Reshaping a minibinder for an SprT-like domain-containing protein

The starting design is a helical minibinder of 93 residues that rests against a strand, nearby loops and helices of an SprT-like domain-containing protein.

Target sequence: MKIEKIKLPIYHGTLIVIKTKKMSKVAAKYDLKNCDDCDAITFVRSNKKGIKKYFVAFENAKPSIIAHETVHVVNYIYQHHCIELDRFNDEPQAYLTGFIFDEIYKSLNKKNGNKQQ

Starting binder: GREERIRRALLRFLREKGMPYSDEAVDVFVRFAAAEDDPELRERLLDELAEAVRADIRARGVNLSSKGSRAYAMIKAALQAIEEAFLRWVRQQ

Computed backbone of the complex, before any changes:
Amino acid sequence: MKIEKIKLPIYHGTLIVIKTKKMSKVAAKYDLKNCDDCDAITFVRSNKKGIKKYFVAFENAKPSIIAHETVHVVNYIYQHHCIELDRFNDEPQAYLTGFIFDEIYKSLNKKNGNKQQ
Amino acid sequence: GREERIRRALLRFLREKGMPYSDEAVDVFVRFAAAEDDPELRERLLDELAEAVRADIRARGVNLSSKGSRAYAMIKAALQAIEEAFLRWVRQQ
């Protein structure tokens, strides 16, 4: 299980990216239910000061799965900050989505150059 | 005055949402929010606010995109969304 913590630049809080071979280990560590056969899961924790930690855990890191979890993270950030989704003024959402996707992707692919098919 | 009332509300909002901006960023945010009837002033203040927030990000040791104009666009878009959320939150208090 590999865990990386990424501080969020504008909205604050921390994005925590977990790479695992077995999601059951993540479920046990964080006391999660209903994730028996998940390729990925997103969940949120707060500390006593209200600072959010946004967790995303992956057994499978293909881009479509990353995109799916990215939507969940963006929605949690928006919900926490009382920002409403606005399909007619979506630049804030678009930029945040790109940032979260890129940070997850980079974290899951950090061992450059050695990956075999 | 009005700016003082905005500042008190903004500090409550930022604390509740876990966004500890520097005093400089808060000062500029207050003036930005108070300038509702002056679009040219709002644009200059938004640029100034984005610079203050970028400075806060750097002081925290948090990386953002190294391309200056894209980093600014991302920060400005987020700040406009945050101000809209703040003003909506104020009306509900």

The binder's fourth helix lies across the target's I10, Y11, I83, P92 and Y95, with its R88 forming a salt bridge to target E84. Helix 3 and the following loop meet the target around P9, while the end of helix 1 and its loop reach target H12, H80 and H81. Every structure and outcome here is computed, and nothing is measured.

Each candidate adds mutations to the template, the best binder so far.

Problem: What do S66L, in the loop before helix 4, and A78G, within that helix, do together?

Solution: The pair is predicted to be beneficial and becomes the template. S66 has no stable partner, whereas leucine rests against target Y95. Glycine gives up most of alanine's contact with target I10 and Y11, while binder Y21 gains a hydrogen bond to the target's I10 backbone and contact with H12. Removing the methyl may let these surfaces settle together, though either mutation could supply the gain.

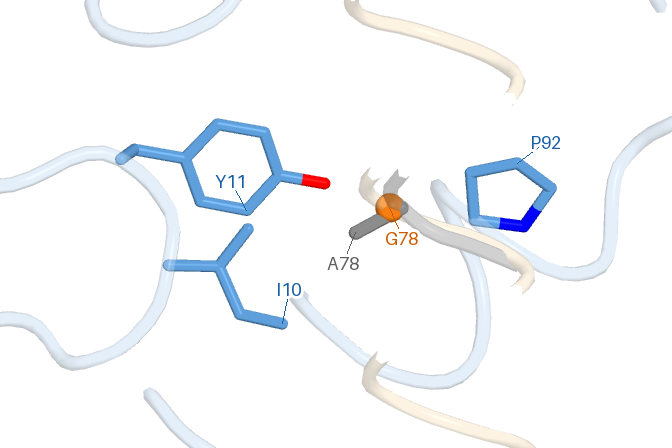
A78G beside target I10, Y11 and P92, with the old side chain gray, the new residue orange and the target's residues blue. The close-ups each come from a single predicted structure, whose polar contacts are dashed; some don't hold up in repeat predictions, and the text doesn't count them.

Problem: How does the binder fare with loop mutations P20D, V62I and N63D, plus R70E in helix 4?

Solution: Predicted affinity is higher, and all four carry forward. Where proline leans on target H12, D20 makes a backbone hydrogen bond to it. E70 lies against target Y95, which arginine only grazes, and hydrogen bonds to it, a natural pairing of carboxylate and tyrosine hydroxyl. I62 keeps valine's contacts with target K7 and P9, and position 63 stays peripheral. The new hydrogen bonds plausibly contribute.

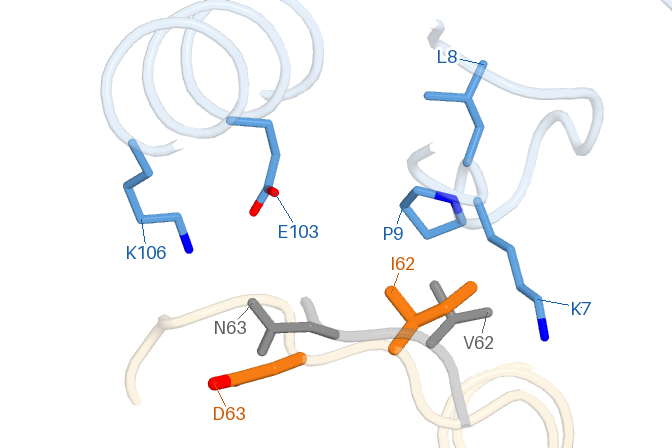
V62I and N63D with target K7, L8, P9, E103 and K106.

Problem: What happens when A77F and A85H put two rings on helix 4?

Solution: The combination is computed to be strongly unfavorable, so the template stands. F77 adds target Y95 to alanine's contacts with E91 and P92. H85 hydrogen bonds to the target's H81 backbone but leaves I83, and binder K17 stops resting on target H80 and H81. A ring at 85 may crowd that corner.

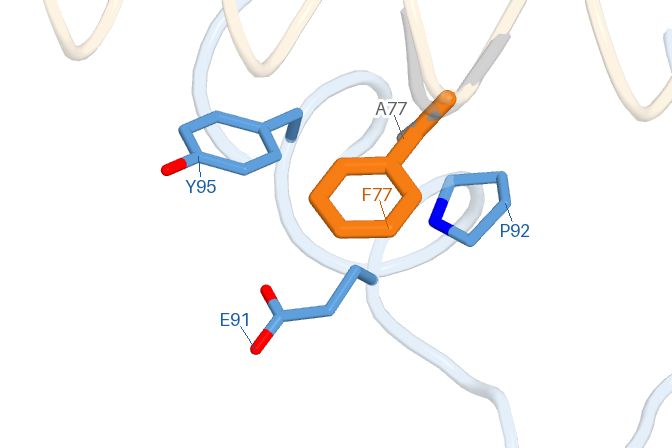
A77F with target E91, P92 and Y95.

Problem: What about I57W in helix 3 with R88Y in helix 4?

Solution: This candidate comes out far behind in the prediction. Tryptophan extends isoleucine's contact with target P9 to I10, but binder D20 and R60 lose contacts with target H12. Tyrosine finds no steady partner, forfeiting arginine's salt bridge to target E84 and its hydrogen bond to the C82 backbone. Losing that charged anchor is a likely cost.

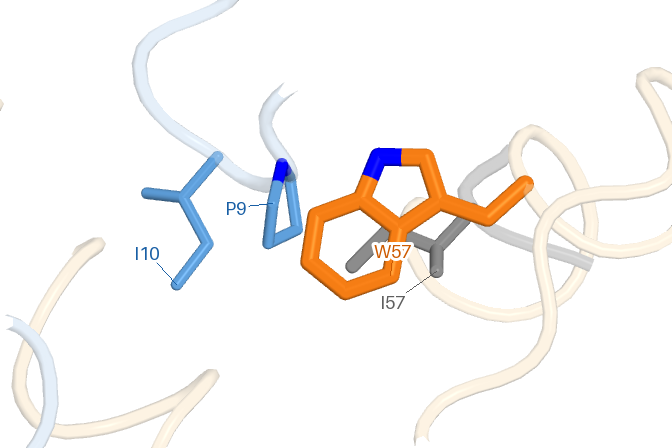
I57W with target P9 and I10.

Problem: How do M19I, in the loop after helix 1, and A77W, in helix 4, compare with the template?

Solution: They are predicted to be neutral and are not kept. Isoleucine retains methionine's contacts with target H12 and H81 but loses Y11. Tryptophan reaches beyond target E91 and P92 to N89 and Y95. Position 77 apparently has room for a large ring, although a gain at one site could mask a loss at the other.

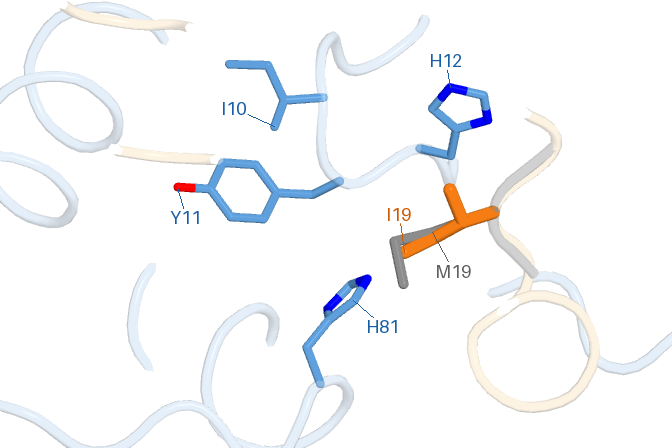
M19I among target I10, Y11, H12 and H81.

Problem: What follows from L64Y in the loop before helix 4, combined with A77L?

Solution: Predicted affinity is much lower, and both are dropped. Y64 keeps leucine's contacts with target P9 and F99 and hydrogen bonds to the K7 backbone, while L77 adds target Y95. The loop gains bonds to target E103 and K106, but binder I62 leaves target P9 and binder R60 stops lying against target H12. The loop may shift unfavorably, though the contacts do not clearly explain so large a drop.

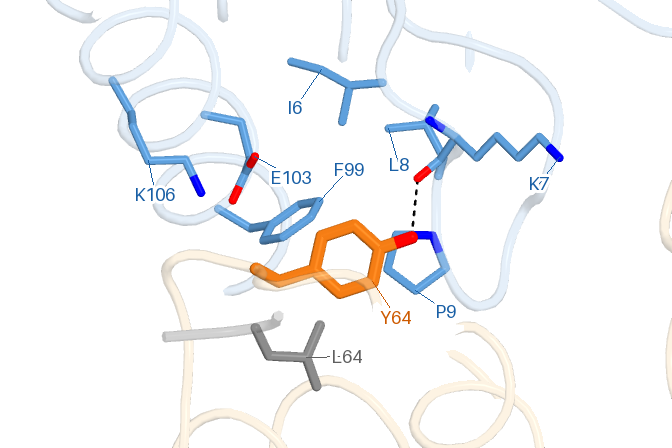
L64Y near target K7, P9, F99, E103 and K106, with the old binder laid onto the new pose.

Problem: What is the effect of E16P in helix 1, M19G and L64I in the loops, and A73V in helix 4?

Solution: The set is predicted to be strongly deleterious. Glycine removes the side chain that spans target Y11, H12 and H81, and I64 loses target F99. V73 touches target Y95 just as alanine does. A backbone hydrogen bond to target H80 appears at binder position 16 and disappears at K17. Besides the lost packing, proline and glycine may destabilize the end of helix 1.

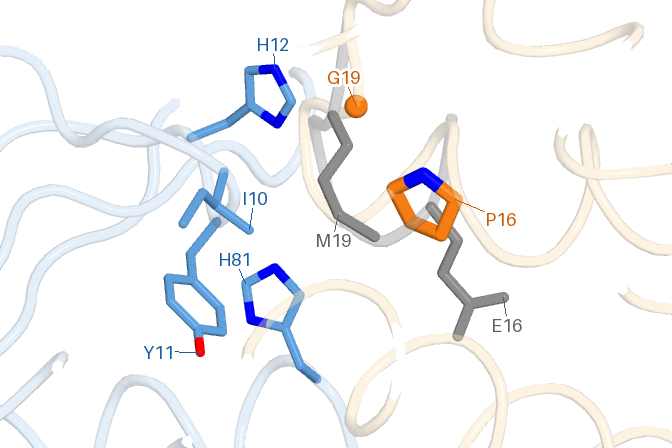
M19G and E16P with target I10, Y11, H12 and H81.

Problem: How does the loop after helix 1 respond to M19Y and Y21W?

Solution: The prediction puts this pair far behind the template. Y19 hydrogen bonds to target H81 but gives up H12. W21 only brushes target I10 and H12, losing tyrosine's bond to the I10 backbone. Tryptophan has no hydroxyl, which suggests that an aromatic ring alone cannot do the job at 21.

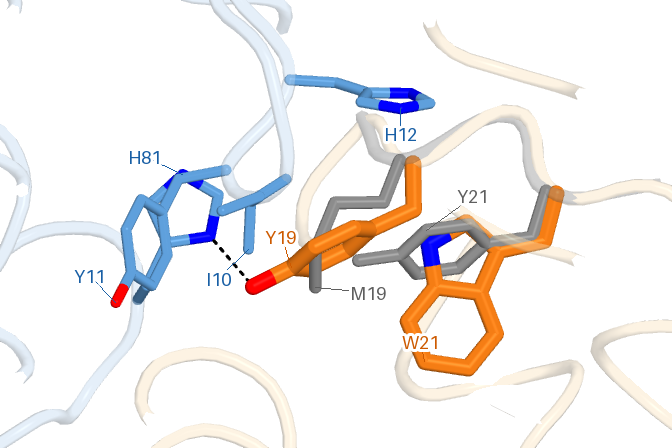
M19Y and Y21W with target I10, Y11, H12 and H81.

Problem: What comes of E16R, I57R and A77M, in helices 1, 3 and 4, together with the loop reversion I62V?

Solution: They are computed to be highly unfavorable, and the binder cannot be placed reliably on the target. In the template, I57 and I62 both cover target P9, A77 meets target E91 and P92, and E16 is marginal. A charge beside the nonpolar proline ring could be costly, but there are no dependable new contacts to confirm this.

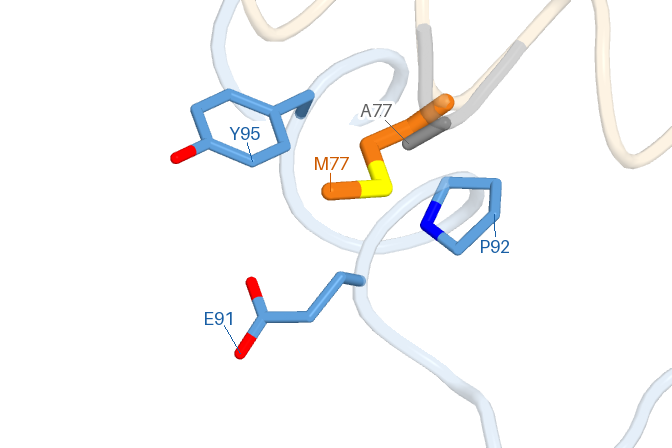
A77M with target E91, P92 and Y95.

Problem: What do two lysines in helix 4, M74K and R88K, change?

Solution: Together they are predicted to be very harmful. Methionine lies among target I10, Y95 and F99, whereas K74 keeps only Y95, probably because its charged tip suits this oily patch poorly. K88 preserves the salt bridge to target E84 but loses the bond to the C82 backbone. Arginine's broad head seems better able to serve both partners.

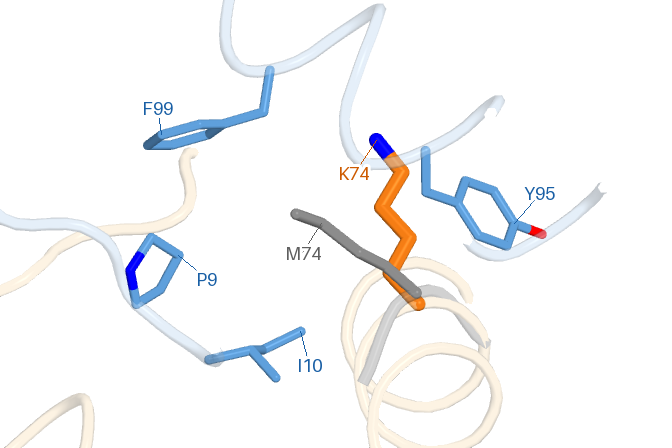
M74K with target P9, I10, Y95 and F99.

Problem: Where do R15M and K17G in helix 1, Y21W in the following loop and A85Y in helix 4 leave the binder?

Solution: Predicted affinity falls sharply, with no trustworthy model of the complex. R15 has no regular partner in the template, but K17 bonds to target H80, Y21 bonds to target I10, and A85 fits against target C82 and I83. Disturbing these sites together may be too much, though the blame cannot be divided.

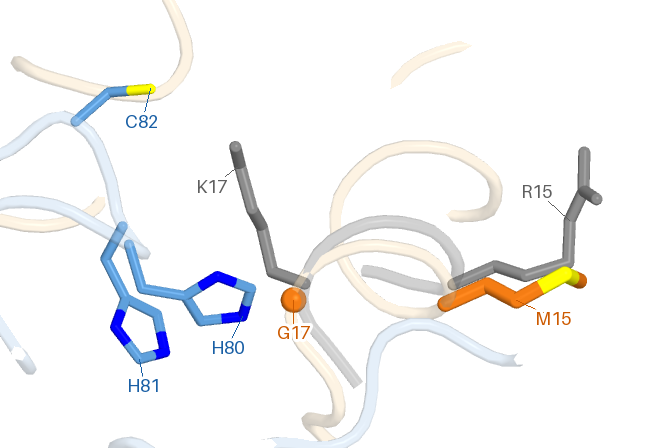
K17G and R15M near target H80, H81 and C82, with the variant laid onto the earlier design's pose.

Problem: What happens with A73K and A85G, both in helix 4?

Solution: This candidate comes out ahead in the prediction and is the new template. K73 keeps alanine's contact with target Y95. G85 only skims target C82 and I83, while binder W89 now rests on C82, perhaps because the missing methyl lets the helix approach differently. Binder K17, L64 and E70 each lose some packing, so the contacts only partly explain the gain.

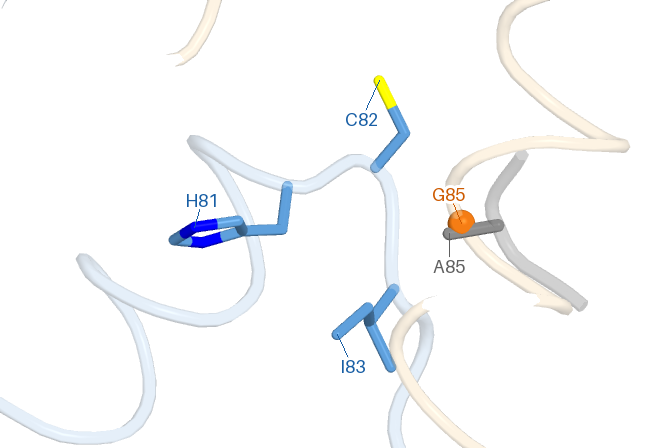
A85G with target H81, C82 and I83.

Problem: How does K17M in helix 1 fare alongside G85S in helix 4?

Solution: The pair is predicted to be deleterious and is set aside. Methionine trades lysine's hydrogen bonds with target H80 for a backbone bond to H81 and contact with H81 and C82. Serine bonds to the backbone of those same two target residues, but binder W89 loses its contact there. The new bonds apparently fail to repay what is displaced.

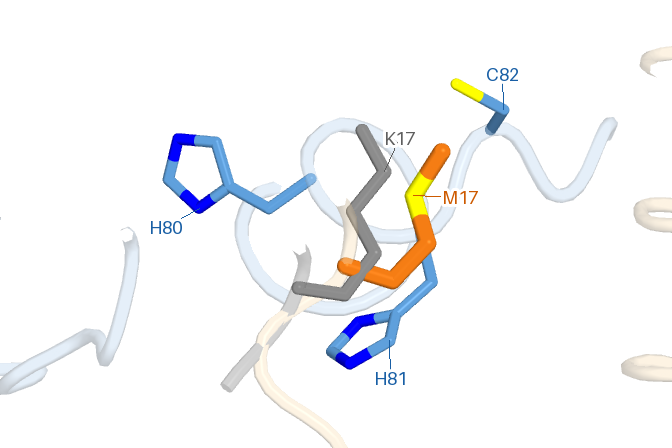
K17M with target H80, H81 and C82.

Problem: What about the loop mutation D63H with M74L, I82F and G85S in helix 4?

Solution: The result is computed to be strongly unfavorable. H63 remains peripheral, and S85 again bonds to the target backbone. L74 keeps target Y95 but loses I10 and F99, while F82 keeps target Y11 but also loses I10. Both replacements are hydrophobic, suggesting that shape and reach matter around target I10.

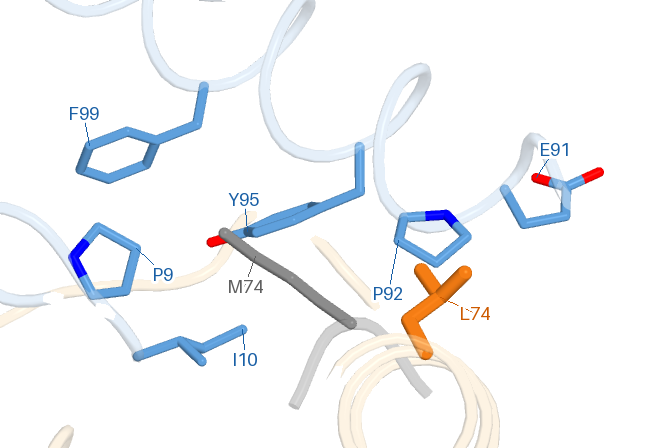
M74L with target P9, I10, E91, P92, Y95 and F99.

Problem: What does reversing two charges in helix 3, through E48R and R60E, do?

Solution: The swap is predicted to be harmless, with no advantage that would replace the template. Position 48 has no lasting target contact either way. E60 merely grazes target K7, giving up arginine's hydrogen bonds to target H12 and the L8 backbone. Those bonds seem dispensable here, although new packing, such as binder L64 on target F99, may compensate.

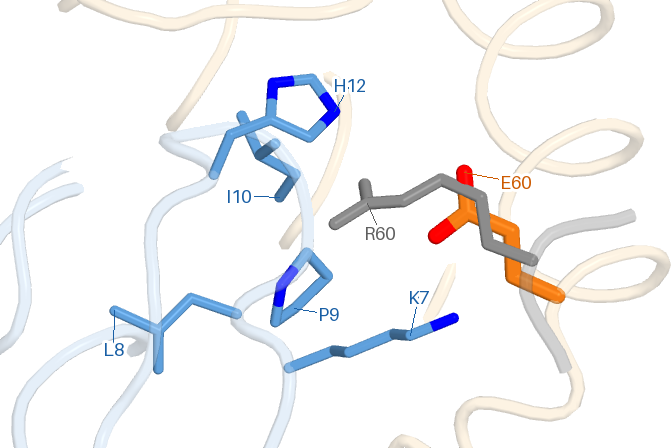
R60E with target K7, L8, P9, I10 and H12.

Problem: How do F13S in helix 1, Y21N in the next loop, and M74F and G85S in helix 4 combine?

Solution: Predicted affinity is far lower. F74 adds target P9 and L96 to methionine's contacts, and S85 bonds to the target backbone. However, S13 loses a faint touch on target H81, the shorter N21 loses the bond to target I10, and binder W89 leaves target C82. These losses may outweigh the extra packing, leaving phenylalanine's own effect at 74 unresolved.

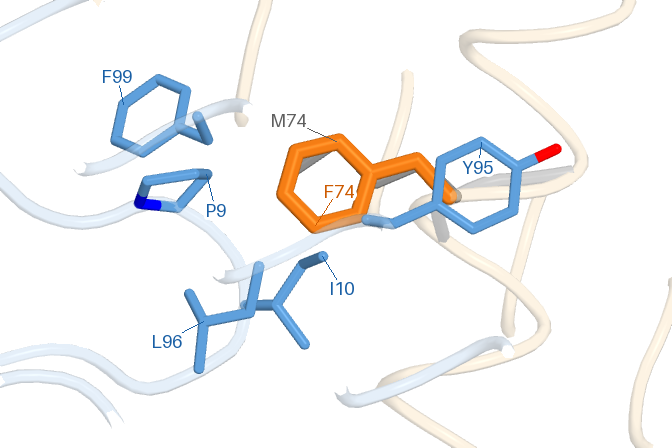
M74F with target P9, I10, Y95, L96 and F99.

Problem: What is the effect of K73R and F86I in helix 4?

Solution: Predicted affinity is about the same, so the template stays. Arginine lies against target Y95 as lysine does, consistent with their similar long, positively charged side chains. I86 loses phenylalanine's light touch on target H81, which binder F13 now contacts.

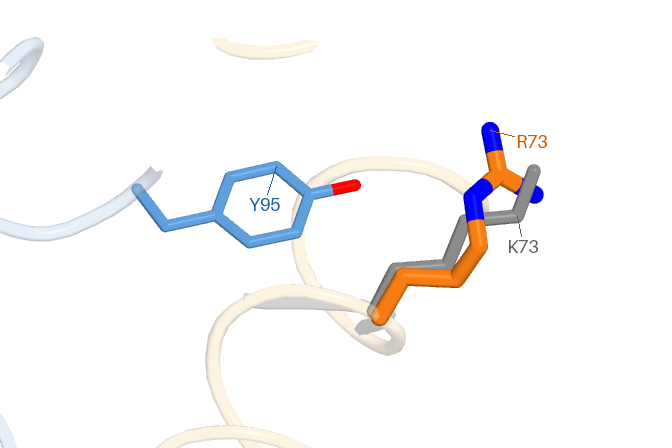
K73R beside target Y95.

The best design overall is the template formed by adding A73K and A85G. It also carries P20D, V62I, N63D, S66L, R70E and A78G, has a confidently modelled interface, and comes out far ahead of the start in the prediction.

Final binder: GREERIRRALLRFLREKGMDYSDEAVDVFVRFAAAEDDPELRERLLDELAEAVRADIRARGIDLSLKGSEAYKMIKAGLQAIEEGFLRWVRQQ

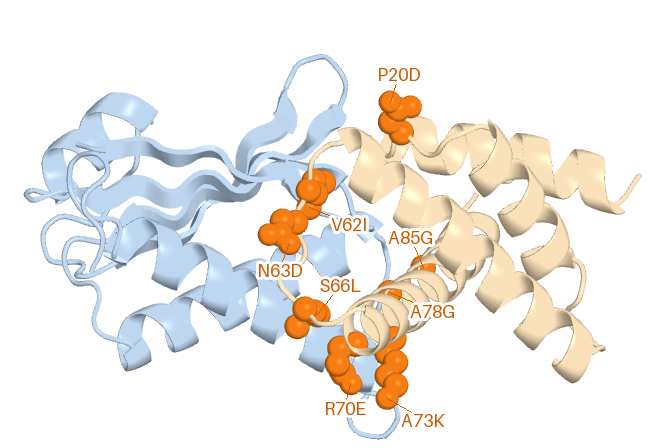
The whole final complex, with the target pale blue, the binder pale orange and side chains that differ from the start as orange spheres.

For this target, the predictions favor a hydrophobic center: binder I57, I62 and L64 over target P9, binder I75 and I82 against target I10, and a long, uncharged M74 linking target I10, Y95 and F99. Around it they favor specific polar anchors, with lysine at 17 for target H80, tyrosine at 21 for the target's I10 backbone, glutamate at 70 for target Y95, and arginine at 88 for target C82 and E84. A nonpolar side chain at binder position 19 covers target H12 and H81, and glycines at binder positions 78 and 85 both accompany predicted gains.

The predictions leave some freedom at binder positions 60 and 77, and accept lysine or arginine at 73. They disfavor candidates with a positive charge at 57 or 74, serine or a ring at 85, or replacements for K17, Y21, L64 or R88. Because the mutations come in groups, each of these preferences is an inference. Across the candidates, the predictions tend to favor keeping those anchors in place over adding contacts at their expense.